The binder covers a mostly helical face of the toxin RelE2 from Alphaproteobacteria, along with the strand at the toxin's N-terminus. Nonpolar side chains run along this surface, with charged ones at its margins.

Target sequence: MITWSEAARDSFNGHLEYIVPRSPTGARKIVEAIMEAVDSLEETPFIGRPGRWVDTRELVVAKYPYIVAYRIAKNVVEILYVHHTRQQWPDAGDQLR

Starting binder, a 74-residue minibinder: SKEENDEEQKEVLFNVFPILLKVFRKSDKSGISKEFKKSAFELFKSIAKLMEKYSDDLSKEAETYEELIELFIQ

Modelled complex:
Amino acid sequence: MITWSEAARDSFNGHLEYIVPRSPTGARKIVEAIMEAVDSLEETPFIGRPGRWVDTRELVVAKYPYIVAYRIAKNVVEILYVHHTRQQWPDAGDQLR
Amino acid sequence: SKEENDEEQKEVLFNVFPILLKVFRKSDKSGISKEFKKSAFELFKSIAKLMEKYSDDLSKEAETYEELIELFIQ
Repeated sequence: MITWSEAARDSFNGHLEYIVPRSPTGARKIVEAIMEAVDSLEETPFIGRPGRWVDTRELVVAKYPYIVAYRIAKNVVEILYVHHTRQQWPDAGDQLR
Repeated sequence: SKEENDEEQKEVLFNVFPILLKVFRKSDKSGISKEFKKSAFELFKSIAKLMEKYSDDLSKEAETYEELIELFIQ
């Protein structure tokens, strides 16, 4: 089961708010790539590297400058944040709430 | 459950549509190029197709789809 935290949804939507008016084609490709990466975590949840936040993991989105931060608990993969690699990471307290 | 999981992924994708509507609402009609409108329509179709992967029941989304389709038909 895959869930999305509020911060994950907000970060994902924030990226799209920037991209969509500038390049709907770019937005399409990025949404497809991120959702494919997220879907892969259902069958292979440990494929990401150990994350910078305690008890988290990170999956690099192929071909695009995005990282999906997530954690695994009780057979649930929780998407915690969608990070653009050129931006500063937020503090862990907001993401693990 | 599988149904709850599918609904969550569908909801994440659905939020693309308000973002797209906001672009059309902020731009005056002369500021939206034919090329932008075409690529925006391809984005709309791709998102709708991705949502169908998780659920073919899109009844909750119908009103928003109708609004977007009307903007593309203009």

The binder's first helix runs from the target's strand toward the turn around Pro21 and Pro24, and its second returns along the target's helix to Asp39. All structures and outcomes here are computed, and none has been confirmed by experiment. Each step makes replacements in the incumbent, the best binder so far, and is judged against it.

The first step combines N5W and L13W in helix 1, and predicted affinity falls sharply. Originally, binder Asn5 hydrogen-bonds to the backbone of target Ile2, while binder Leu13 rests on target Met35. The variant cannot be placed reliably. The indoles may be too bulky, but their effects cannot be separated.

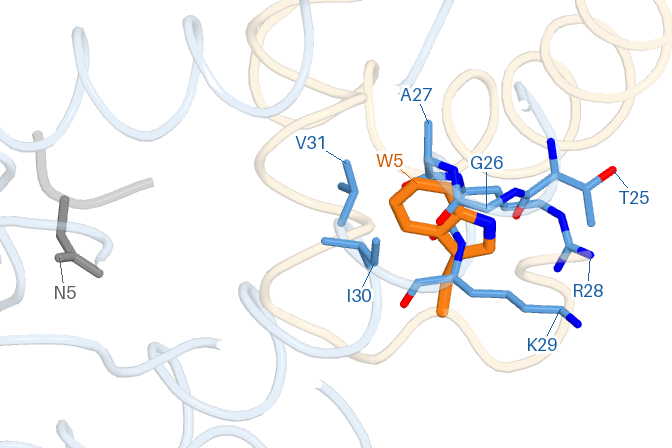
N5W is laid onto the earlier pose with target residues Thr25 to Val31 drawn, the old side chain in gray, the new in orange and the target in blue. The close-ups each come from a single predicted structure, whose polar contacts are dashed; the discussion ignores those that don't recur across predictions.

E8G with F36I is predicted to destabilize the complex severely. Binder Glu8 touches target Thr3, hydrogen-bonds to the Trp4 backbone and forms a salt bridge with Arg9; glycine merely grazes Trp4 and is also a poor helix former. In helix 2, isoleucine reaches only target Pro24, where phenylalanine also covers Pro21.

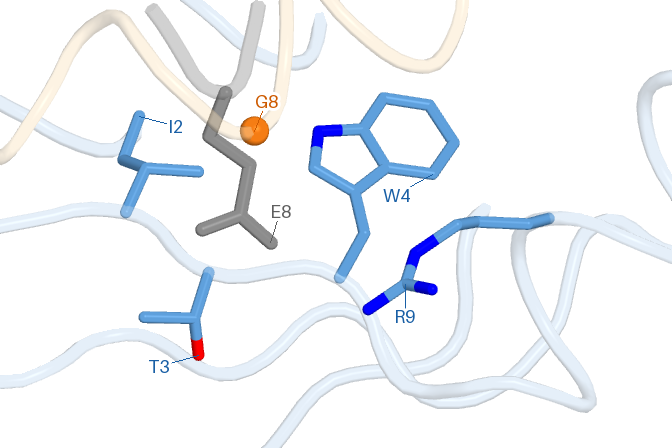
E8G is shown with target Ile2, Thr3, Trp4 and Arg9.

S39E, in helix 2, is predicted to be helpful. Like the serine, the glutamate lies against target Pro24, but it also reaches a hydrogen bond with Thr25. That added reach plausibly explains the gain, even though binder Gln9 loses its bond to the backbone of target Ile2. This design becomes the incumbent.

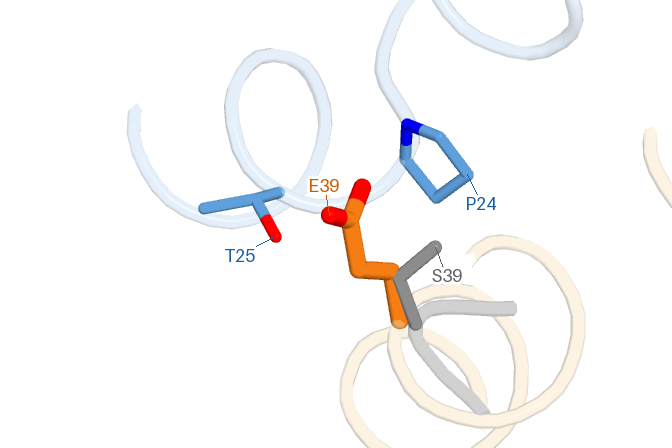
S39E is shown with target Pro24 and Thr25.

Predicted affinity falls with V23L and L50A. Either side chain at binder position 23 meets target Pro21, while alanine gives up the light touch of binder Leu50 on target Val31 and Glu32. Binder Val12 also leaves target Arg9. Thinner packing could be responsible, though neither replacement is isolated.

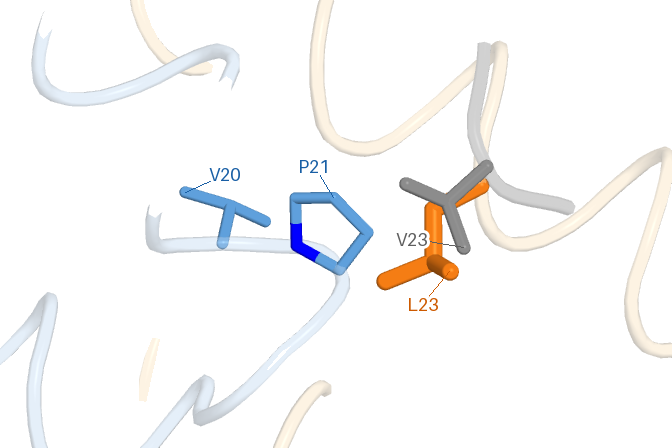
V23L is shown with target Val20 and Pro21.

L43K is predicted to be very harmful. Binder Leu43, in helix 2, nestles among target Val20, Pro24, Ala27 and Arg28. Lysine yields no dependable model, presumably because it brings a positive charge into a largely nonpolar hollow beside an arginine.

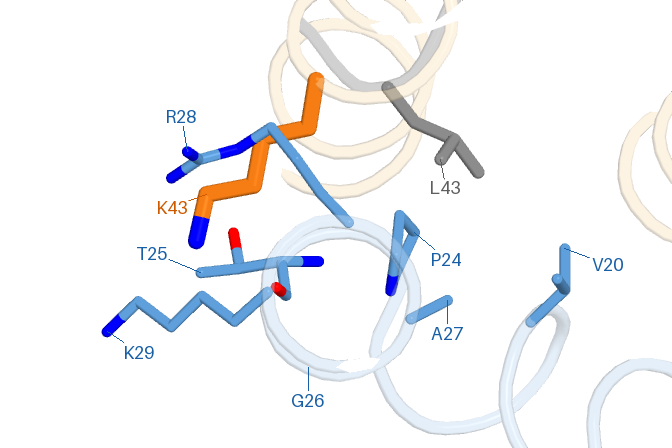
L43K is laid onto the earlier pose with target Val20 and Pro24 to Lys29.

Together, S1Y and Q9W are predicted to destabilize the complex greatly. The binder's terminal Ser1 only brushes target Met1, whereas its Gln9 hydrogen-bonds to target Trp4 and leans on Met35. Crowding at position 9 is a reasonable guess, but the new pose is too uncertain to confirm it.

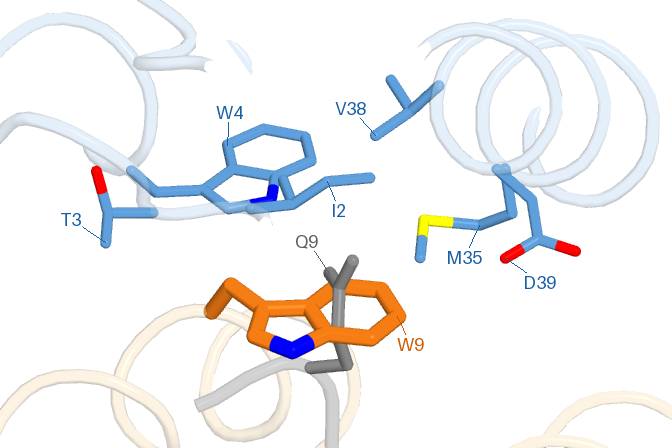
Q9W is shown with target Ile2, Thr3, Trp4, Met35, Val38 and Asp39.

N5T with Q9M leaves predicted affinity about level. Threonine loses contact with target Met1 but preserves the bond to the Ile2 backbone. Methionine exchanges glutamine's hydrogen bond for packing against target Trp4, Met35 and Val38, apparently an even trade. The incumbent stays.

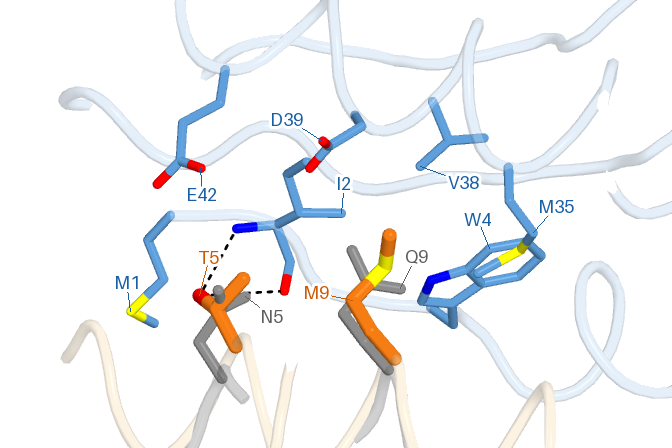
Q9M and N5T are shown with target residues including Ile2, Trp4, Met35 and Val38.

The pair N5S and L68F is predicted to be harmless. Serine also bonds to the backbone of target Ile2, so a small hydroxyl seems able to stand in for the amide. Binder position 68, in helix 3, has no lasting contact with the target in either form. Neither replacement is kept.

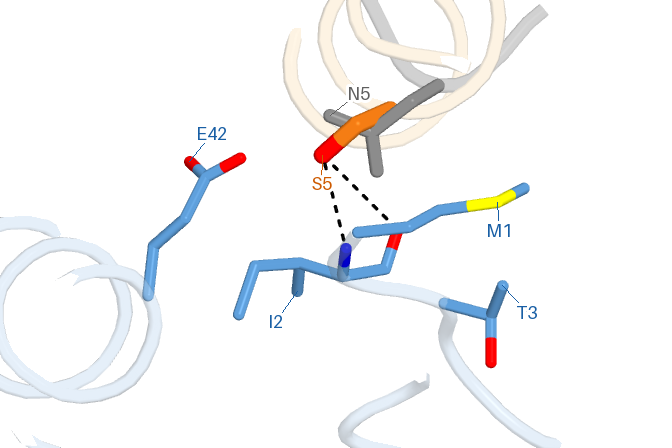
N5S is shown with target Met1, Ile2, Thr3 and Glu42.

N5T by itself makes no appreciable difference to predicted affinity. Threonine again packs against target Ile2 and holds its backbone, suggesting that contact with Met1 is dispensable here. The incumbent retains Asn5.

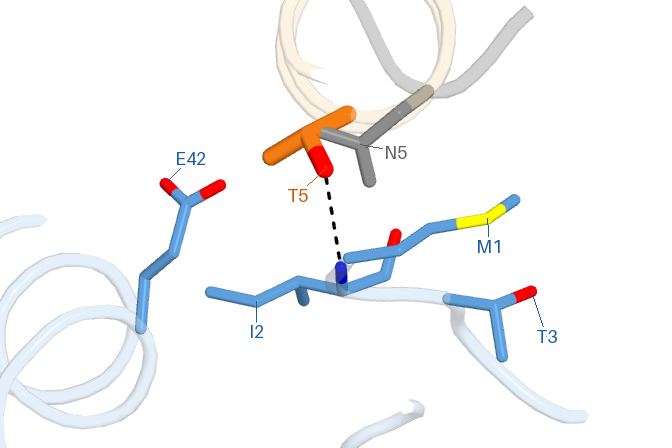
N5T is shown with target Met1, Ile2, Thr3 and Glu42.

With A40T and L50R, both in helix 2, predicted affinity drops steeply. Binder Ala40 sits against target Pro24, and binder Leu50 skims target Val31 and Glu32. No trustworthy pose emerges. Both replacements put polar groups where nonpolar ones meet the target, and either could be the cause.

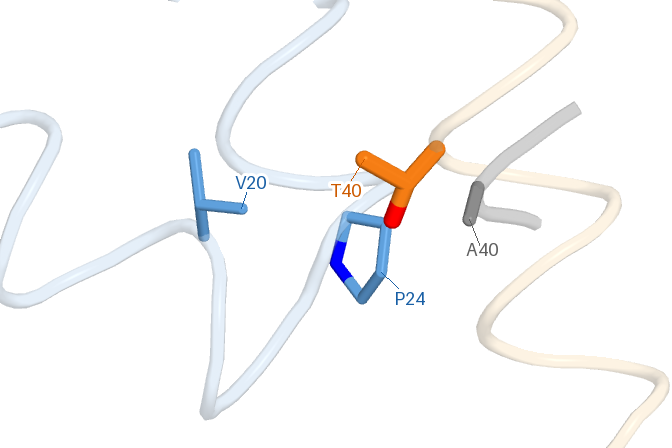
A40T is laid onto the earlier pose with target Val20 and Pro24.

N5Q and L43V are predicted to destabilize the complex badly. Glutamine bonds to target Glu42 and abandons the Ile2 backbone. The shorter valine keeps target Pro24 and Arg28 but no longer reaches Val20 or Ala27, and binder Ser46 loses its bond to target Glu32. Both helices therefore seem to loosen their hold.

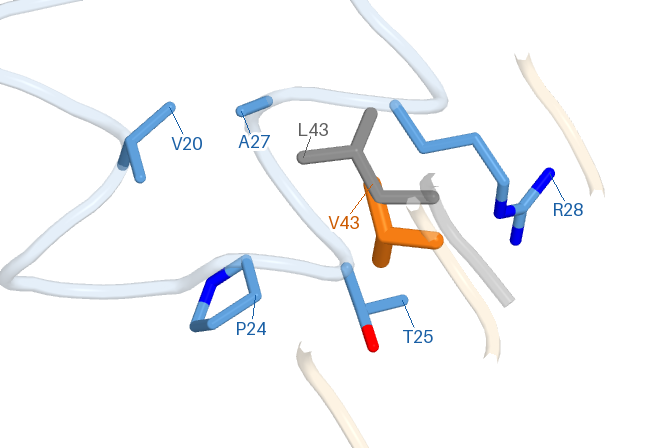
L43V is shown with target Val20, Pro24, Thr25, Ala27 and Arg28.

Combining E11M and L13N in helix 1 is predicted to be strongly harmful. The salt bridge from binder Glu11 to target Arg9 disappears, as does binder Leu13's packing on target Met35. The pose shifts: binder Phe14 moves onto target Trp4, Arg9 and Phe12, while binder Asn5 and Glu8 lose their bonds to the strand. The original pair may help set the helix's register.

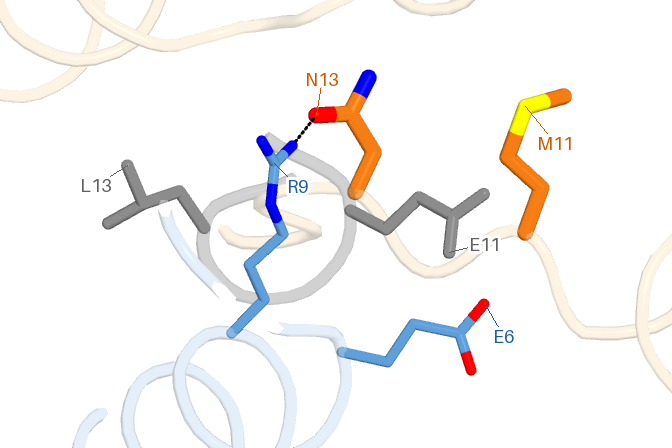
L13N and E11M are shown with target Glu6 and Arg9, the old binder laid onto the new pose.

Predicted affinity barely moves with K53M, in helix 2. Methionine drops the lysine's salt bridge to target Asp39 and finds no other partner. That ion pair evidently adds little, as is common near solvent. The incumbent is unchanged.

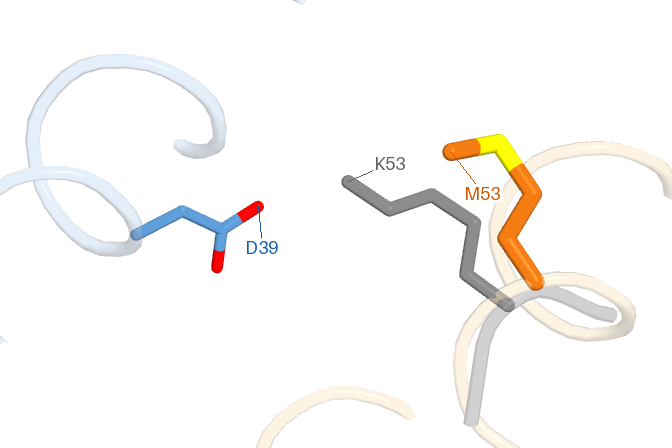
K53M is shown with target Asp39.

E8D with F36L is predicted to be harmless, and is not adopted. Aspartate preserves both the bond to the target's Trp4 backbone and the Arg9 salt bridge, while leucine keeps target Pro24 but loses Pro21. Binder Asn5 and Gln9 each shed a hydrogen bond without evident cost. Since Pro21 contact can be spared here, the missing carboxylate becomes the likelier explanation for the earlier E8G and F36I result.

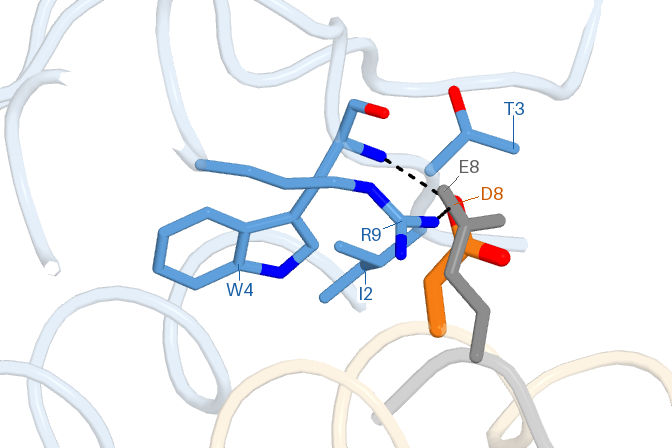
E8D is shown with target Ile2, Thr3, Trp4 and Arg9.

K26E and L43F together lower predicted affinity. Binder position 26, in helix 1, stays clear of the target with either charge. Phenylalanine retains target Val20, Ala27 and Arg28 but loses Pro24, hinting that a flat ring fits this hollow less well than leucine.

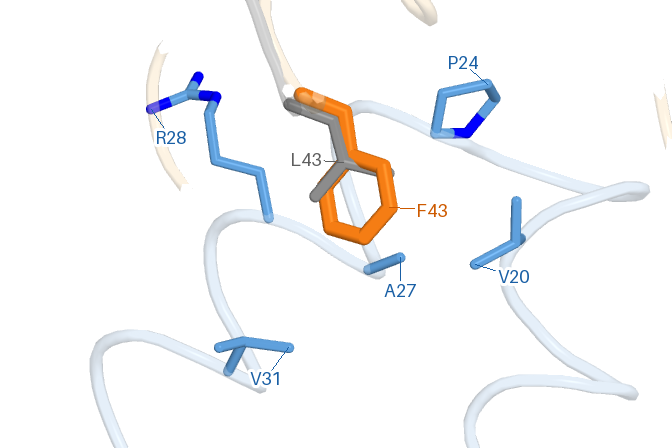
L43F is shown with target Val20, Pro24, Ala27, Arg28 and Val31.

N5T paired with A40L is predicted to stabilize the complex. Threonine holds the backbone of target Ile2 and now also bonds to Glu42, while leucine, like alanine, lies on Pro24. Binder Val16, Val23 and Leu50 gain packing on target Leu16, Val20 and Glu32 respectively, although binder Glu39 loses its bond to target Thr25 and binder Val12 leaves target Arg9. Because N5T alone is neutral, the benefit probably needs Leu40, alone or in concert with Thr5. Both enter the new incumbent.

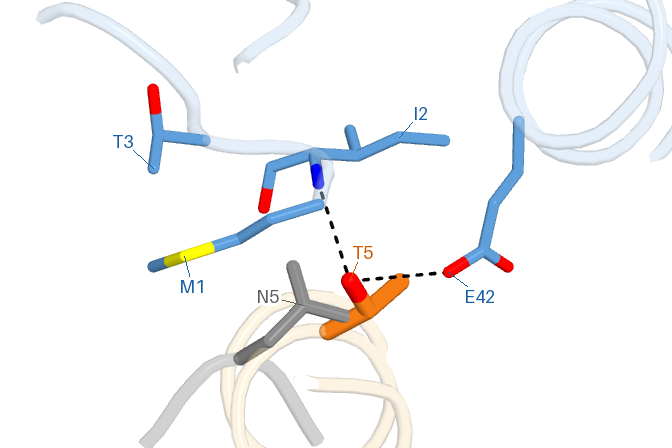
N5T is shown with target Met1, Ile2, Thr3 and Glu42.

On this background, K22R with L43F is predicted to be harmful. The arginine, in helix 1, makes a salt bridge to target Glu17 that lysine lacks. Phenylalanine, however, swaps target Pro24 for Val31, and binder Ile19 comes off target Val20. The new ion pair seems unable to offset the altered packing.

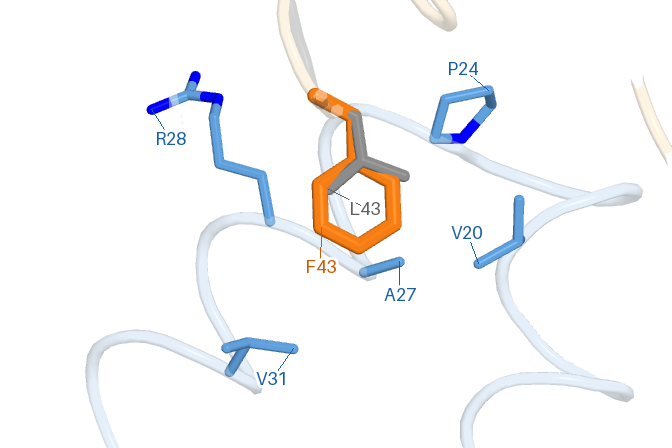
L43F is shown among target Val20, Pro24, Ala27, Arg28 and Val31.

L43F alone sends predicted affinity far down. No credible pose remains to compare with leucine's fit against target Val20, Pro24, Ala27 and Arg28. The ring itself is thus enough to do damage, probably through its size and shape.

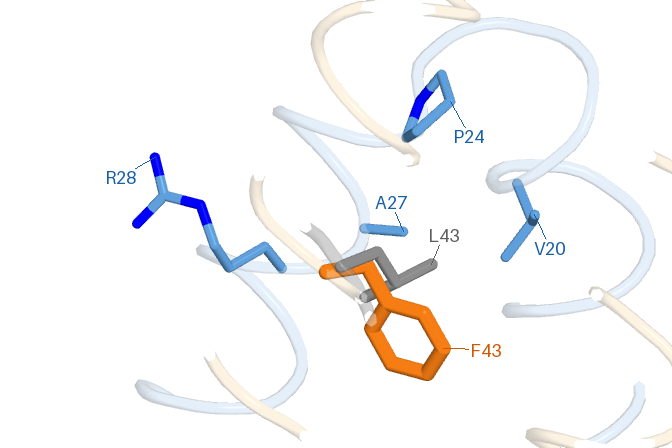
L43F is laid onto the earlier pose with target Val20, Pro24, Ala27 and Arg28.

R25K with L43F is predicted to destabilize the complex markedly. Binder position 25, in helix 1, has no stable target partner before or after. Phenylalanine again trades target Pro24 for Val31, and binder Ile19 lifts off target Leu16 and Val20. The contacts do not fully explain why the penalty varies among the Phe43 designs.

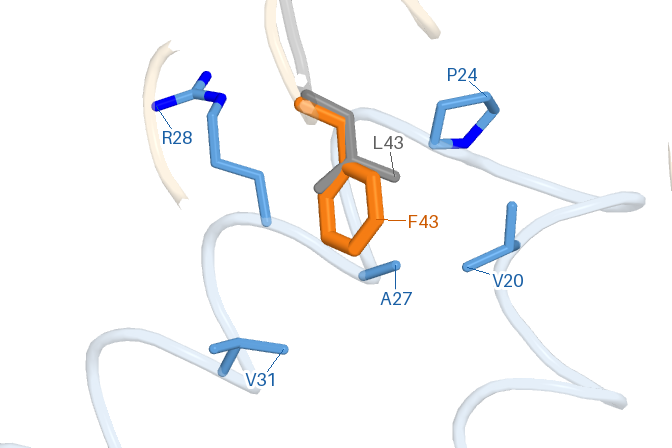
L43F is shown beside target Val20, Pro24, Ala27, Arg28 and Val31.

The best design overall carries N5T, S39E and A40L. Its interface is modelled with confidence, and it is predicted to bind better than the starting binder.

Final sequence: SKEETDEEQKEVLFNVFPILLKVFRKSDKSGISKEFKKELFELFKSIAKLMEKYSDDLSKEAETYEELIELFIQ

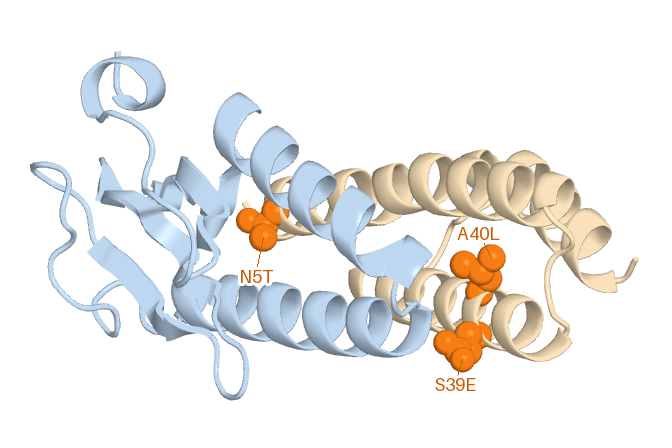
The whole final complex has the target in pale blue, the binder in pale orange and the side chains that differ from the start as orange spheres.

The predictions favor a binder that grips the target's strand while covering its nonpolar helical surface. At the strand, binder position 5 suits a short polar side chain that bonds to the backbone of target Ile2, and position 8 a carboxylate that serves target Trp4 and Arg9. Binder Glu11 and Leu13 appear worth retaining together, and position 9 accepts glutamine or methionine.

On the helical surface, the clearest preference is for leucine at binder position 43, against target Val20, Pro24, Ala27 and Arg28. Nearby, the models favor glutamate at binder position 39 and, alongside Thr5, leucine at 40, both on target Pro24. Binder Lys53's salt bridge looks optional. The predictions argue against lysine or phenylalanine at position 43 and, on the weaker evidence of paired replacements, against valine there, tryptophan along the contact face of helix 1, glycine at 8 and polar side chains at 13, 40 or 50.